# Editing a minibinder against GatD

Our target was GatD from Limosilactobacillus, a subunit of the glutamine-hydrolyzing lipid II isoglutaminyl synthase: MATYQLQLAHLYGNLLNTYGDLGNIMALKYYGQLLDIDVTSRVVSVEDDFKAADYDLMVIGAGQKFEQSIALEDIPSKHDELAKYIESNRPLLAVGEGYQLLGQSYIDQHGNKVAGAGLLSHHSELPANHEPIQTDLLIKTKWGLNYHGHENHDLVTYLGKDEQPLGKVIEGTGNNLDDDTEGAIYKNVFCTNMHTVLDRNGDLAKRMLITALVNKYPDADLTAQRELKIEPTY

We began with this 82-residue minibinder: SDLEELIEEAEETIEELEELYEEIKGSEDPIVKYLAERVYDFIEELRELLAQEDYDDEDIEDLRRAIKDARIYIRHIRKYLE

Predicted starting complex, target first:
């Protein structure tokens, strides 16, 4: 049995679960094992009760616009507990349609601007050319490391004043056609357009896991965990 | 028994899914074609879960979750088609 135990909420994991999303859950479990952590995951979805106190990690993934609309209809029932989770500095990864969903507004499956969950301050809209963005993405993170992956998204995103980008675009598009930002950071919420981001960039998985350990085990000596080197996967 | 009731609920859900599938399977609308595939997947999942002879606690929980997810999709698909 591992020394540390973390509970992961896979928010709407039965709905917002493209290929890359399972890779992110598996990456957290894999890197968890390397760091002496047992990560147990549970899907939290429509009509499930959600209590912020029950979880140390969270992922909301990418998916289709149809499933995004189902999640949007349910999120008001979980809004206050999700806000508590975020404001307590616990780590949350939001990818693609999950990233869009958490903001102030986005474009739904009918082409209409709709209010998002309102948990984060960004918004998403149609790109000026109305073309989906599909490209290889390379960014330089605020930590000095490069992250790489593949982006595939129908909307462009503009950050709010209290959000920082996950990184600056070196290759690809990222958030939008007007600046060089990719993704968003608010407290310990990490948002990205990259599919399979944790599988390809284990550094982010490590950062999420260590953050969760600091929050849950504030007196633990995490020197060994912090020193473990993680190489990028290509 | 509780298990017998759950199995009956699953069978009723399969009937609803099959009816819905027949209504939408011929559509040329890309979104409705996608939804037909999801409905078909639910039918297959529920049939596989019902093919078991003995059910442990995990099997019962898997069946409950599959029924719930299928019913959520049925409700939202029908709303989308209105």
């Amino acid at each position: 049995m591992a020394t540390y135990q973390l509970q992961l909420a896979h928010l709407y994991g039965n709905l917002l679960n493209t290929y890359g999303d399972l890779g992110n859950i598996m990456a957290l479990k894999y890197y968890g094992q390397l760091l002496d952590i047992d990560v147990t995951s549970r899907v939290v979805s429509v009509e499930d009760d959600f209590k912020a106190a029950d979880y140390d990690l969270m992922v909301i993934g990418a998916g289709q616009k149809f499933e995004q609309s189902i999640a949007l209809e349910d999120i008001p029932s979980k809004h206050d507990e999700l806000a508590k989770y975020i404001e307590s500095n616990r780590p949350l990864l939001a990818v693609g349609e999950g990233y869009q969903l958490l903001g102030q507004s986005y474009i739904d499956q009918h082409g209409n601007k709709v209010a998002g969950a309102g948990l984060l301050s960004h918004h998403s809209e149609l790109p000026a050319n109305h073309e989906p963005i599909q490209t290889d993405l390379l960014i330089k993170t605020k930590w000095g490391l490069n992250y790489h992956g593949h982006e595939n998204h129908d909307l462009v995103t503009y950050l709010g004043k209290d959000e920082q980008p996950l990184g600056k675009v070196i290759e690809g598009t990222g958030n939008n056609l007007d600046d060089d930002t990719e993704g968003a950071i608010y407290k310990n919420v990490f948002c990205t357009n990259m599919h399979t981001v944790l599988d390809r960039n284990g550094d982010l998985a490590k950062r999420m896991l260590i953050t969760a350990l600091v929050n849950k085990y504030p007196d633990a000596d995490l020197t060994a965990q912090r020193e473990l080197k993680i190489e990028p996967t290509y | 028994s509780d298990l017998e009731e759950l199995i009956e609920e699953a069978e009723e859900t399969i009937e609803e899914l099959e009816e819905l599938y027949e209504e939408i399977k011929g559509s040329e609308d890309p979104i409705v074609k996608y939804l037909a595939e999801r409905v078909y997947d639910f039918i297959e999942e529920l049939r596989e879960l019902l093919a078991q002879e003995d059910y442990d606690d995990e099997d019962i929980e898997d069946l409950r979750r599959a029924i719930k997810d299928a019913r959520i999709y049925i409700r939202h698909i029908r709303k989308y088609l209105e």

The site combined greasy and acidic surfaces. The target offered Leu15 and Val46 on loops and Phe66 and Ile70 on a helix, along with the carboxylates of Glu47, Asp48, Glu67 and Glu73. The binder met these mainly with its third helix, helped by its second. Every structure and every change in binding here was computed, and none was measured.

## Design 1: Ile31→Leu

The Ile31→Leu variant was predicted to bind about as well as the starting sequence. On the binder's second helix, isoleucine had made no lasting contact, and leucine only grazed the target's Phe66. The starting sequence remained our working design.

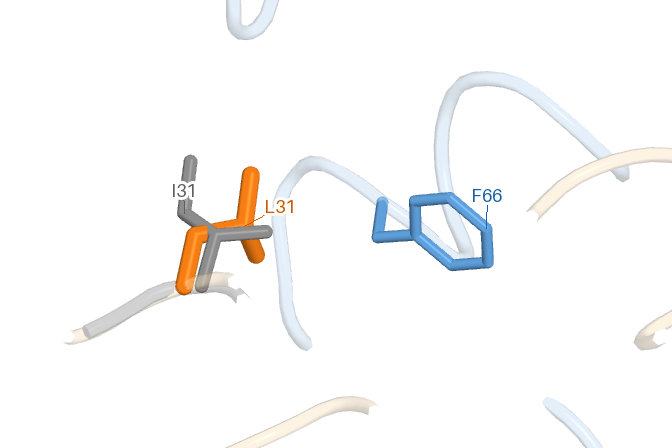
Ile31→Leu beside the target's Phe66, with the old side chain in gray, the new one in orange and the target in blue. Dashes in these pictures mark polar contacts in a single prediction; the description keeps to bonds found in a majority of the models.

## Design 2: Ile72→Phe

With Ile72→Phe, the modelled binder associated far less readily than the working design. Isoleucine, on the third helix, had rested against the target's Val46. The ring reached Leu15 and Ile70 as well, but the binder's Lys68 lost its hydrogen bond to the target's Val46 backbone, and its Tyr80 left the target's Gln109. The extra bulk probably nudged the helix out of its seat.

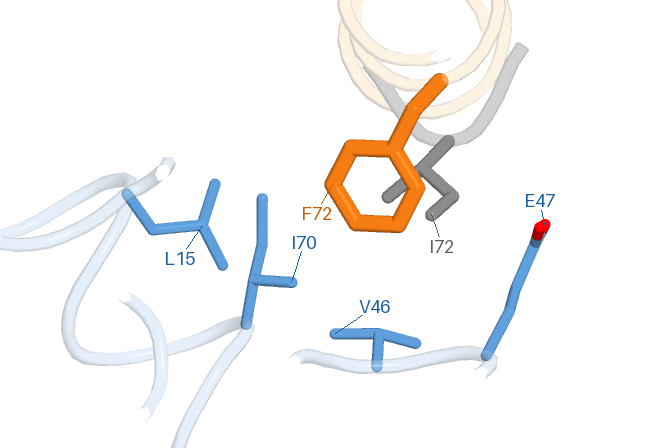
Ile72→Phe among the target's Leu15, Val46, Glu47 and Ile70.

## Design 3: Arg38→Leu

Against the target, the Arg38→Leu form performed worse than the working design in the prediction. Both side chains merely brushed the target's Glu67 from the second helix, so the contacts did not explain the loss. Perhaps a positive charge helped near this acidic surface even without a steady partner.

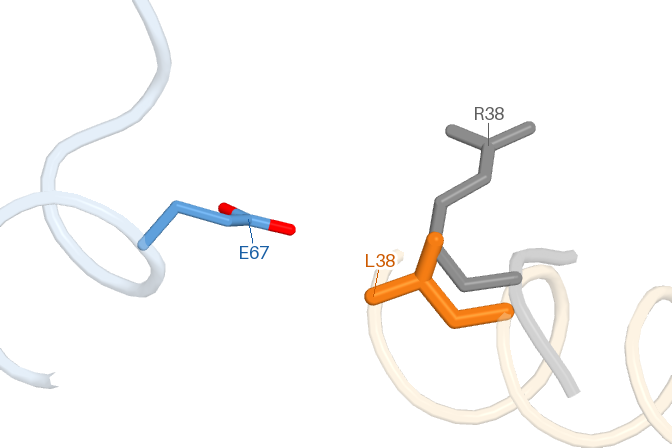
Arg38→Leu near the target's Glu67.

## Design 4: Tyr73→Ile

For Tyr73→Ile, the computed result was a loss of binding. From the third helix, tyrosine had lain across the target's Leu15, Phe66 and Glu67 and hydrogen-bonded to that glutamate. Isoleucine kept only Phe66. The binder's Arg38 picked up a salt bridge to the target's Glu67, apparently too little to replace the ring and its hydroxyl.

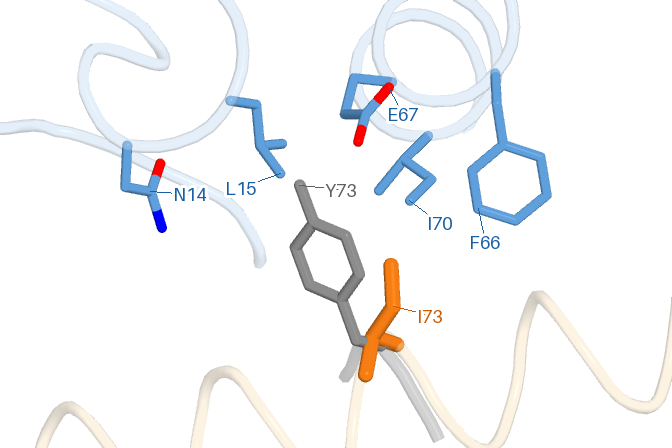
Tyr73→Ile with the target's Asn14, Leu15, Phe66, Glu67 and Ile70.

## Design 5: Leu35→Phe + Arg75→Gln

Next came Leu35→Phe + Arg75→Gln, and the predicted call was no real change. Phenylalanine on the second helix leaned on the target's Phe66, as leucine had. Glutamine on the third gave up arginine's salt bridge to the target's Glu47 and just skimmed Glu73. Either that bridge mattered little or the edits offset each other. Neither was kept.

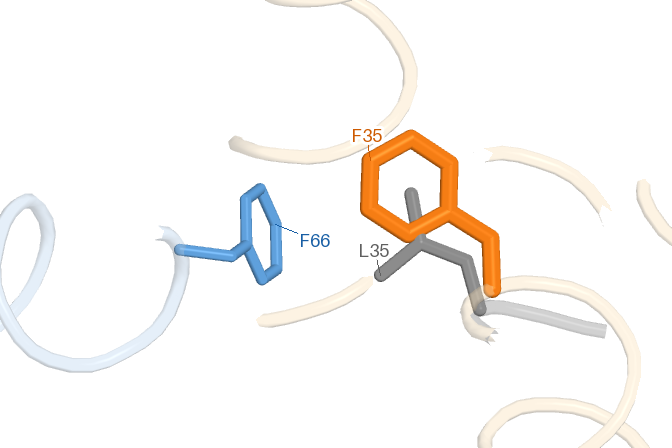
Leu35→Phe beside the target's Phe66.

## Design 6: Asp69→Tyr + His76→Ile

The Asp69→Tyr + His76→Ile variant was predicted to be a far weaker binder than the working design. Both edits lay on the third helix. Tyrosine traded aspartate's hydrogen bond with the target's Asn14 for one with Asp48, spreading over both residues and Ser45. Isoleucine kept histidine's packing against the target's Phe66 and Ile70 but could not hydrogen-bond to Glu73, which also lost its salt bridge to the binder's Lys79. Crowding at one position or lost polarity at the other could have been responsible.

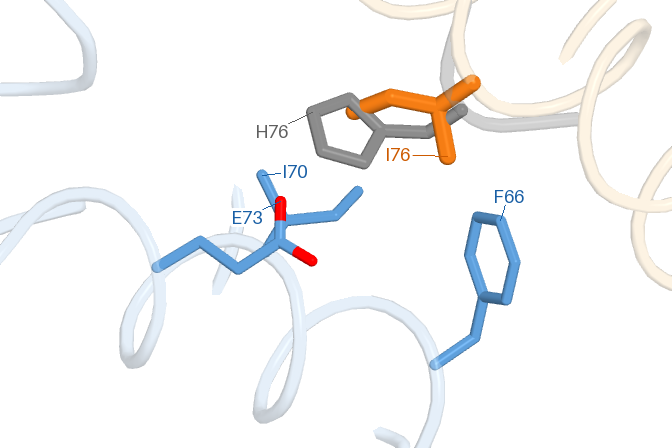
His76→Ile with the target's Phe66, Ile70 and Glu73.

## Design 7: Tyr34→Phe

With Tyr34→Phe, the binder was expected to associate less readily than the working design. This second-helix ring still lay against the target's Gln64 and Glu67, but without the hydroxyl, the hydrogen bond to Glu67 was gone. That suggested the position needed a polar group as well as packing.

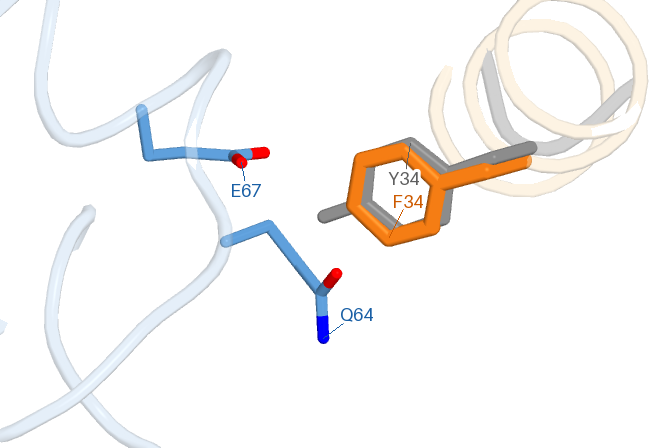
Tyr34→Phe next to the target's Gln64 and Glu67.

## Design 8: Leu35→Phe + Tyr73→Gly

The Leu35→Phe + Tyr73→Gly form performed far worse than the working design in the calculation. The binder could not be placed reliably, so there were no new contacts to read. Suspicion fell on glycine, which removed a well-connected ring and tends to destabilize helices, although this pair did not isolate it.

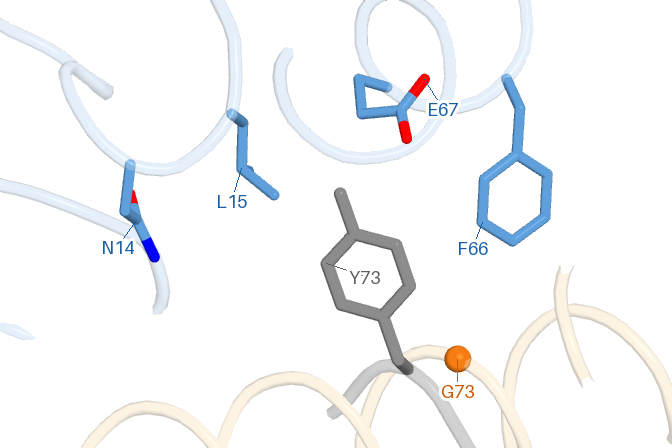
Tyr73→Gly with the target's Asn14, Leu15, Phe66 and Glu67.

## Design 9: Tyr73→Asn + His76→Arg

For Tyr73→Asn + His76→Arg, the result was a large loss in predicted binding. Again, no trustworthy arrangement of the complex emerged. Both original rings had touched the target's Phe66, and each had hydrogen-bonded to a glutamate. The replacements could still donate hydrogen bonds, so polarity without the matching shape seemed insufficient.

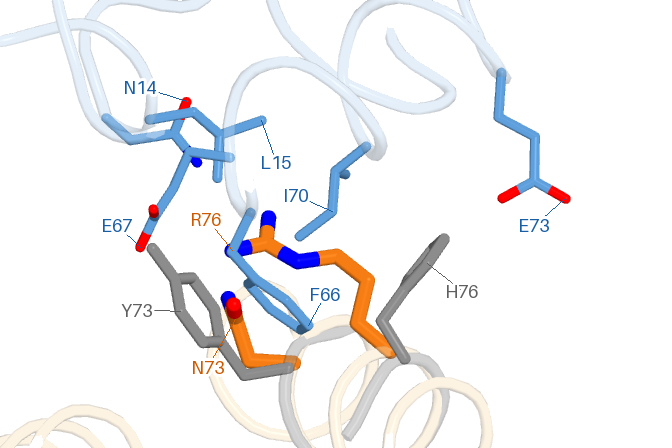
Tyr73→Asn + His76→Arg laid onto the working design's pose, near the target's Leu15, Phe66, Glu67, Ile70 and Glu73.

## Design 10: Tyr34→Arg + Asp69→Thr

Next came Tyr34→Arg + Asp69→Thr, and the predicted call was enhanced binding. Arginine stayed against the target's Gln64 and formed a salt bridge to Glu67 where tyrosine had made a hydrogen bond. Threonine preserved the hydrogen bond to the target's Asn14 and added packing there. Elsewhere, the binder's Ile72 reached the target's Ile70, while its Tyr80 left the target's Gln109.

Both edits made the binder less negative, which plausibly suited an acidic site, but neither could be credited alone. The pair went forward as the new working design.

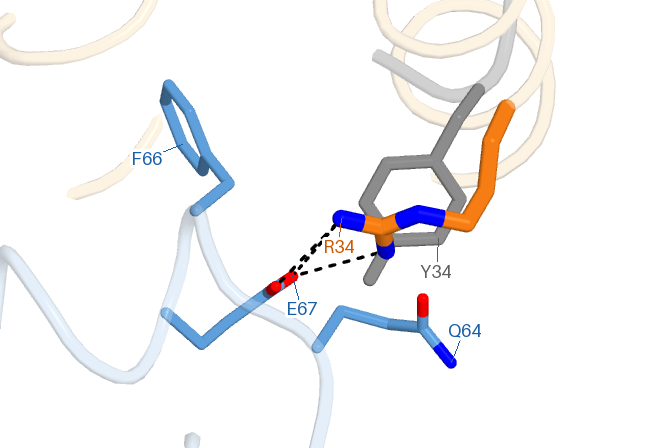
Tyr34→Arg with the target's Gln64, Phe66 and Glu67.

## Design 11: Tyr73→Ile + Tyr80→Phe

The Tyr73→Ile + Tyr80→Phe variant was modelled as a far weaker binder than the new working design. Phenylalanine, near the end of the third helix, retained tyrosine's contacts with the target's Phe66 and His110. Isoleucine, however, scarcely reached the target's Leu15, Glu67 and Ile70, and the binder's Ile72 slipped off Ile70. A new salt bridge from the binder's Arg38 to the target's Glu67 did not rescue it. Given design 4, position 73 was the likelier culprit.

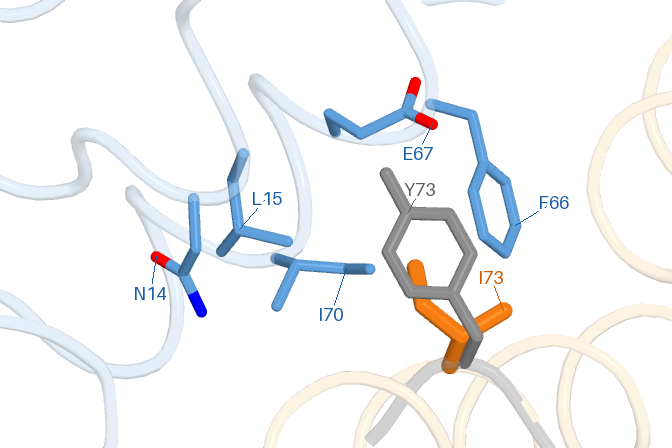
Tyr73→Ile among the target's Asn14, Leu15, Phe66, Glu67 and Ile70.

## Design 12: Arg65→Leu

With Arg65→Leu, the binder was predicted to associate more readily than the working design. Arginine, on the third helix, had formed a salt bridge with the target's Asp48. Leucine instead settled against the target's Asn14 and Val43.

Why would giving up a salt bridge help? Water competes for exposed charges, and a long side chain is costly to hold still, so compact nonpolar packing may have been worth more here. Leu65 joined Arg34 and Thr69 in the working design.

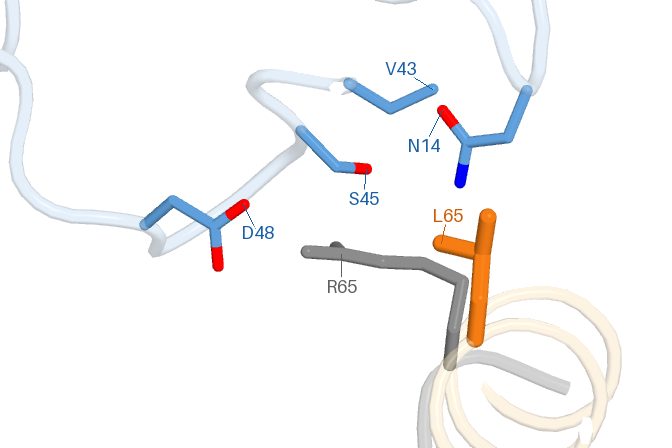
Arg65→Leu with the target's Asn14, Val43, Ser45 and Asp48.

## Design 13: Lys79→Arg

Against the target, the Lys79→Arg form was computed to perform on a par with the working design. Both side chains bridged from the third helix to the target's Glu73, so either positive group appeared to serve. Lysine stayed.

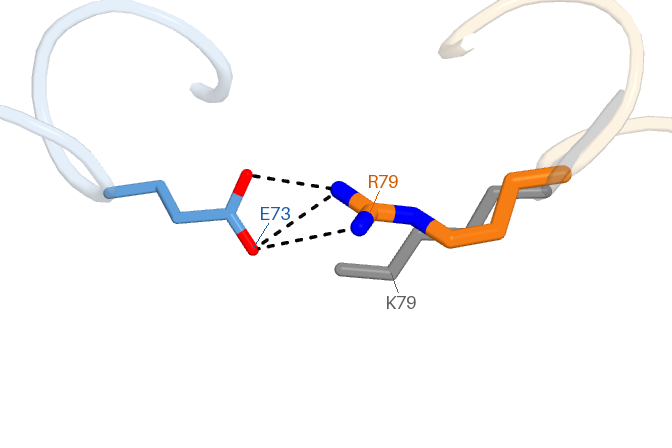
Lys79→Arg beside the target's Glu73.

## Design 14: Asp2→Glu

For Asp2→Glu, the predicted result was parity with the working design. This first-helix position had no lasting contact with the target before or after, and its charge was unchanged. The edit was left behind.

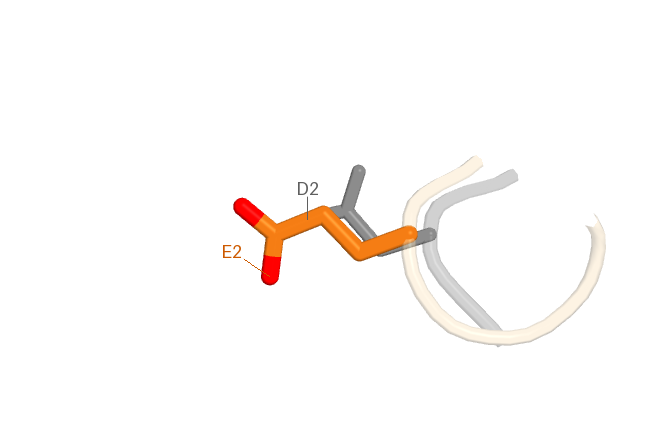
Asp2→Glu, with no target residue near enough to be drawn.

## Design 15: Asp56→Ser + Lys79→Arg

Then came Asp56→Ser + Lys79→Arg, and the predicted call was essentially unchanged binding. Neither aspartate nor serine engaged the target from the binder's loop, and arginine again preserved the bridge to the target's Glu73. Removing a negative charge outside the interface seemed to buy nothing, and the working design stood.

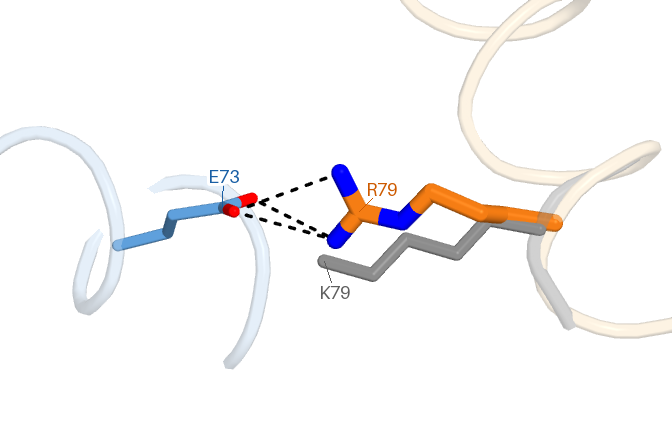
Lys79→Arg with the target's Glu73.

## Design 16: Ile77→Asp

The Ile77→Asp variant was expected to be a weaker binder than the working design. Isoleucine on the third helix had pressed against the target's Phe66, which aspartate hardly touched. A carboxylate was probably a poor neighbour for that ring, and a new bridge from the binder's Arg38 to the target's Glu67 did not make up the difference.

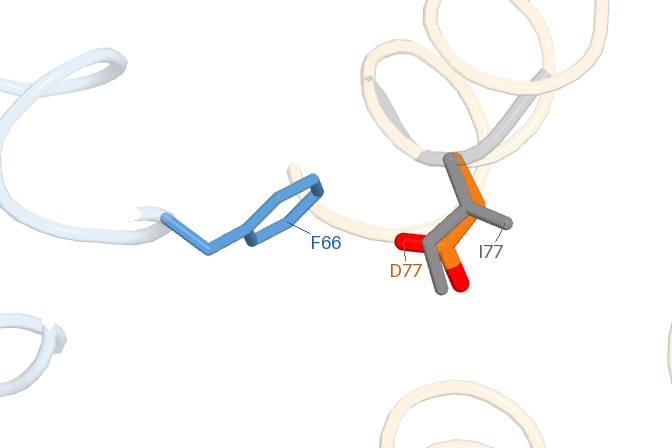
Ile77→Asp near the target's Phe66.

## The resulting binder and what GatD wanted

The best overall was design 12, carrying Tyr34→Arg + Arg65→Leu + Asp69→Thr. It was predicted to bind better than the start, and its interface was modelled with confidence.

Its sequence was: SDLEELIEEAEETIEELEELYEEIKGSEDPIVKRLAERVYDFIEELRELLAQEDYDDEDIEDLRLAIKTARIYIRHIRKYLE

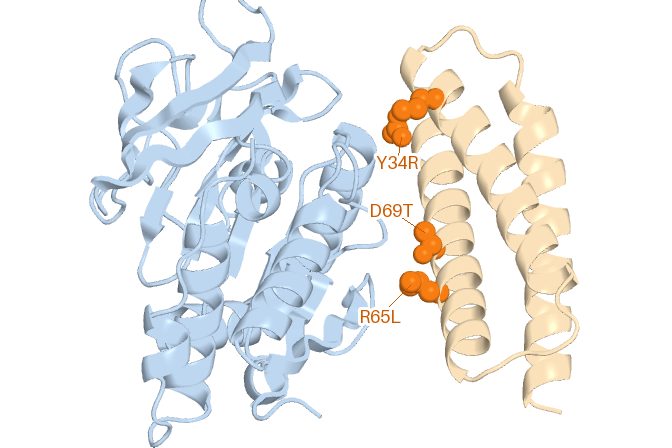
The whole final complex, with the target in pale blue, the binder in pale orange and the side chains that differ from the start as orange spheres.

So what did the predictions favor? At the centre, they favored the binder's Tyr73, with a ring for packing and a hydroxyl for the target's Glu67. Every design that replaced it lost ground. The binder's Leu35, His76, Ile77 and Tyr80 gathered around the target's Phe66, while its Ile72 fitted against the target's Val46 and Ile70. His76 was replaced only in paired edits, both predicted to be far worse, so its own share remained uncertain.

Around that core, they favored leucine at binder position 65 and a hydrogen-bond donor at 34, with the best result coming from arginine there together with a small, neutral threonine at 69. The binder's Lys68, Arg75 and Lys79 paired with the target's Asp48, Glu47 and Glu73, though arginine served equally at 79, and the bridge from 75 was lost without net cost in one paired edit.

The predictions argued against a bulky ring at binder position 72, a negative charge at 77, leucine in place of Arg38, and stripping the polar group from 34. Above all, they favored keeping the close fit around the target's Phe66 and seeking gains at its edges.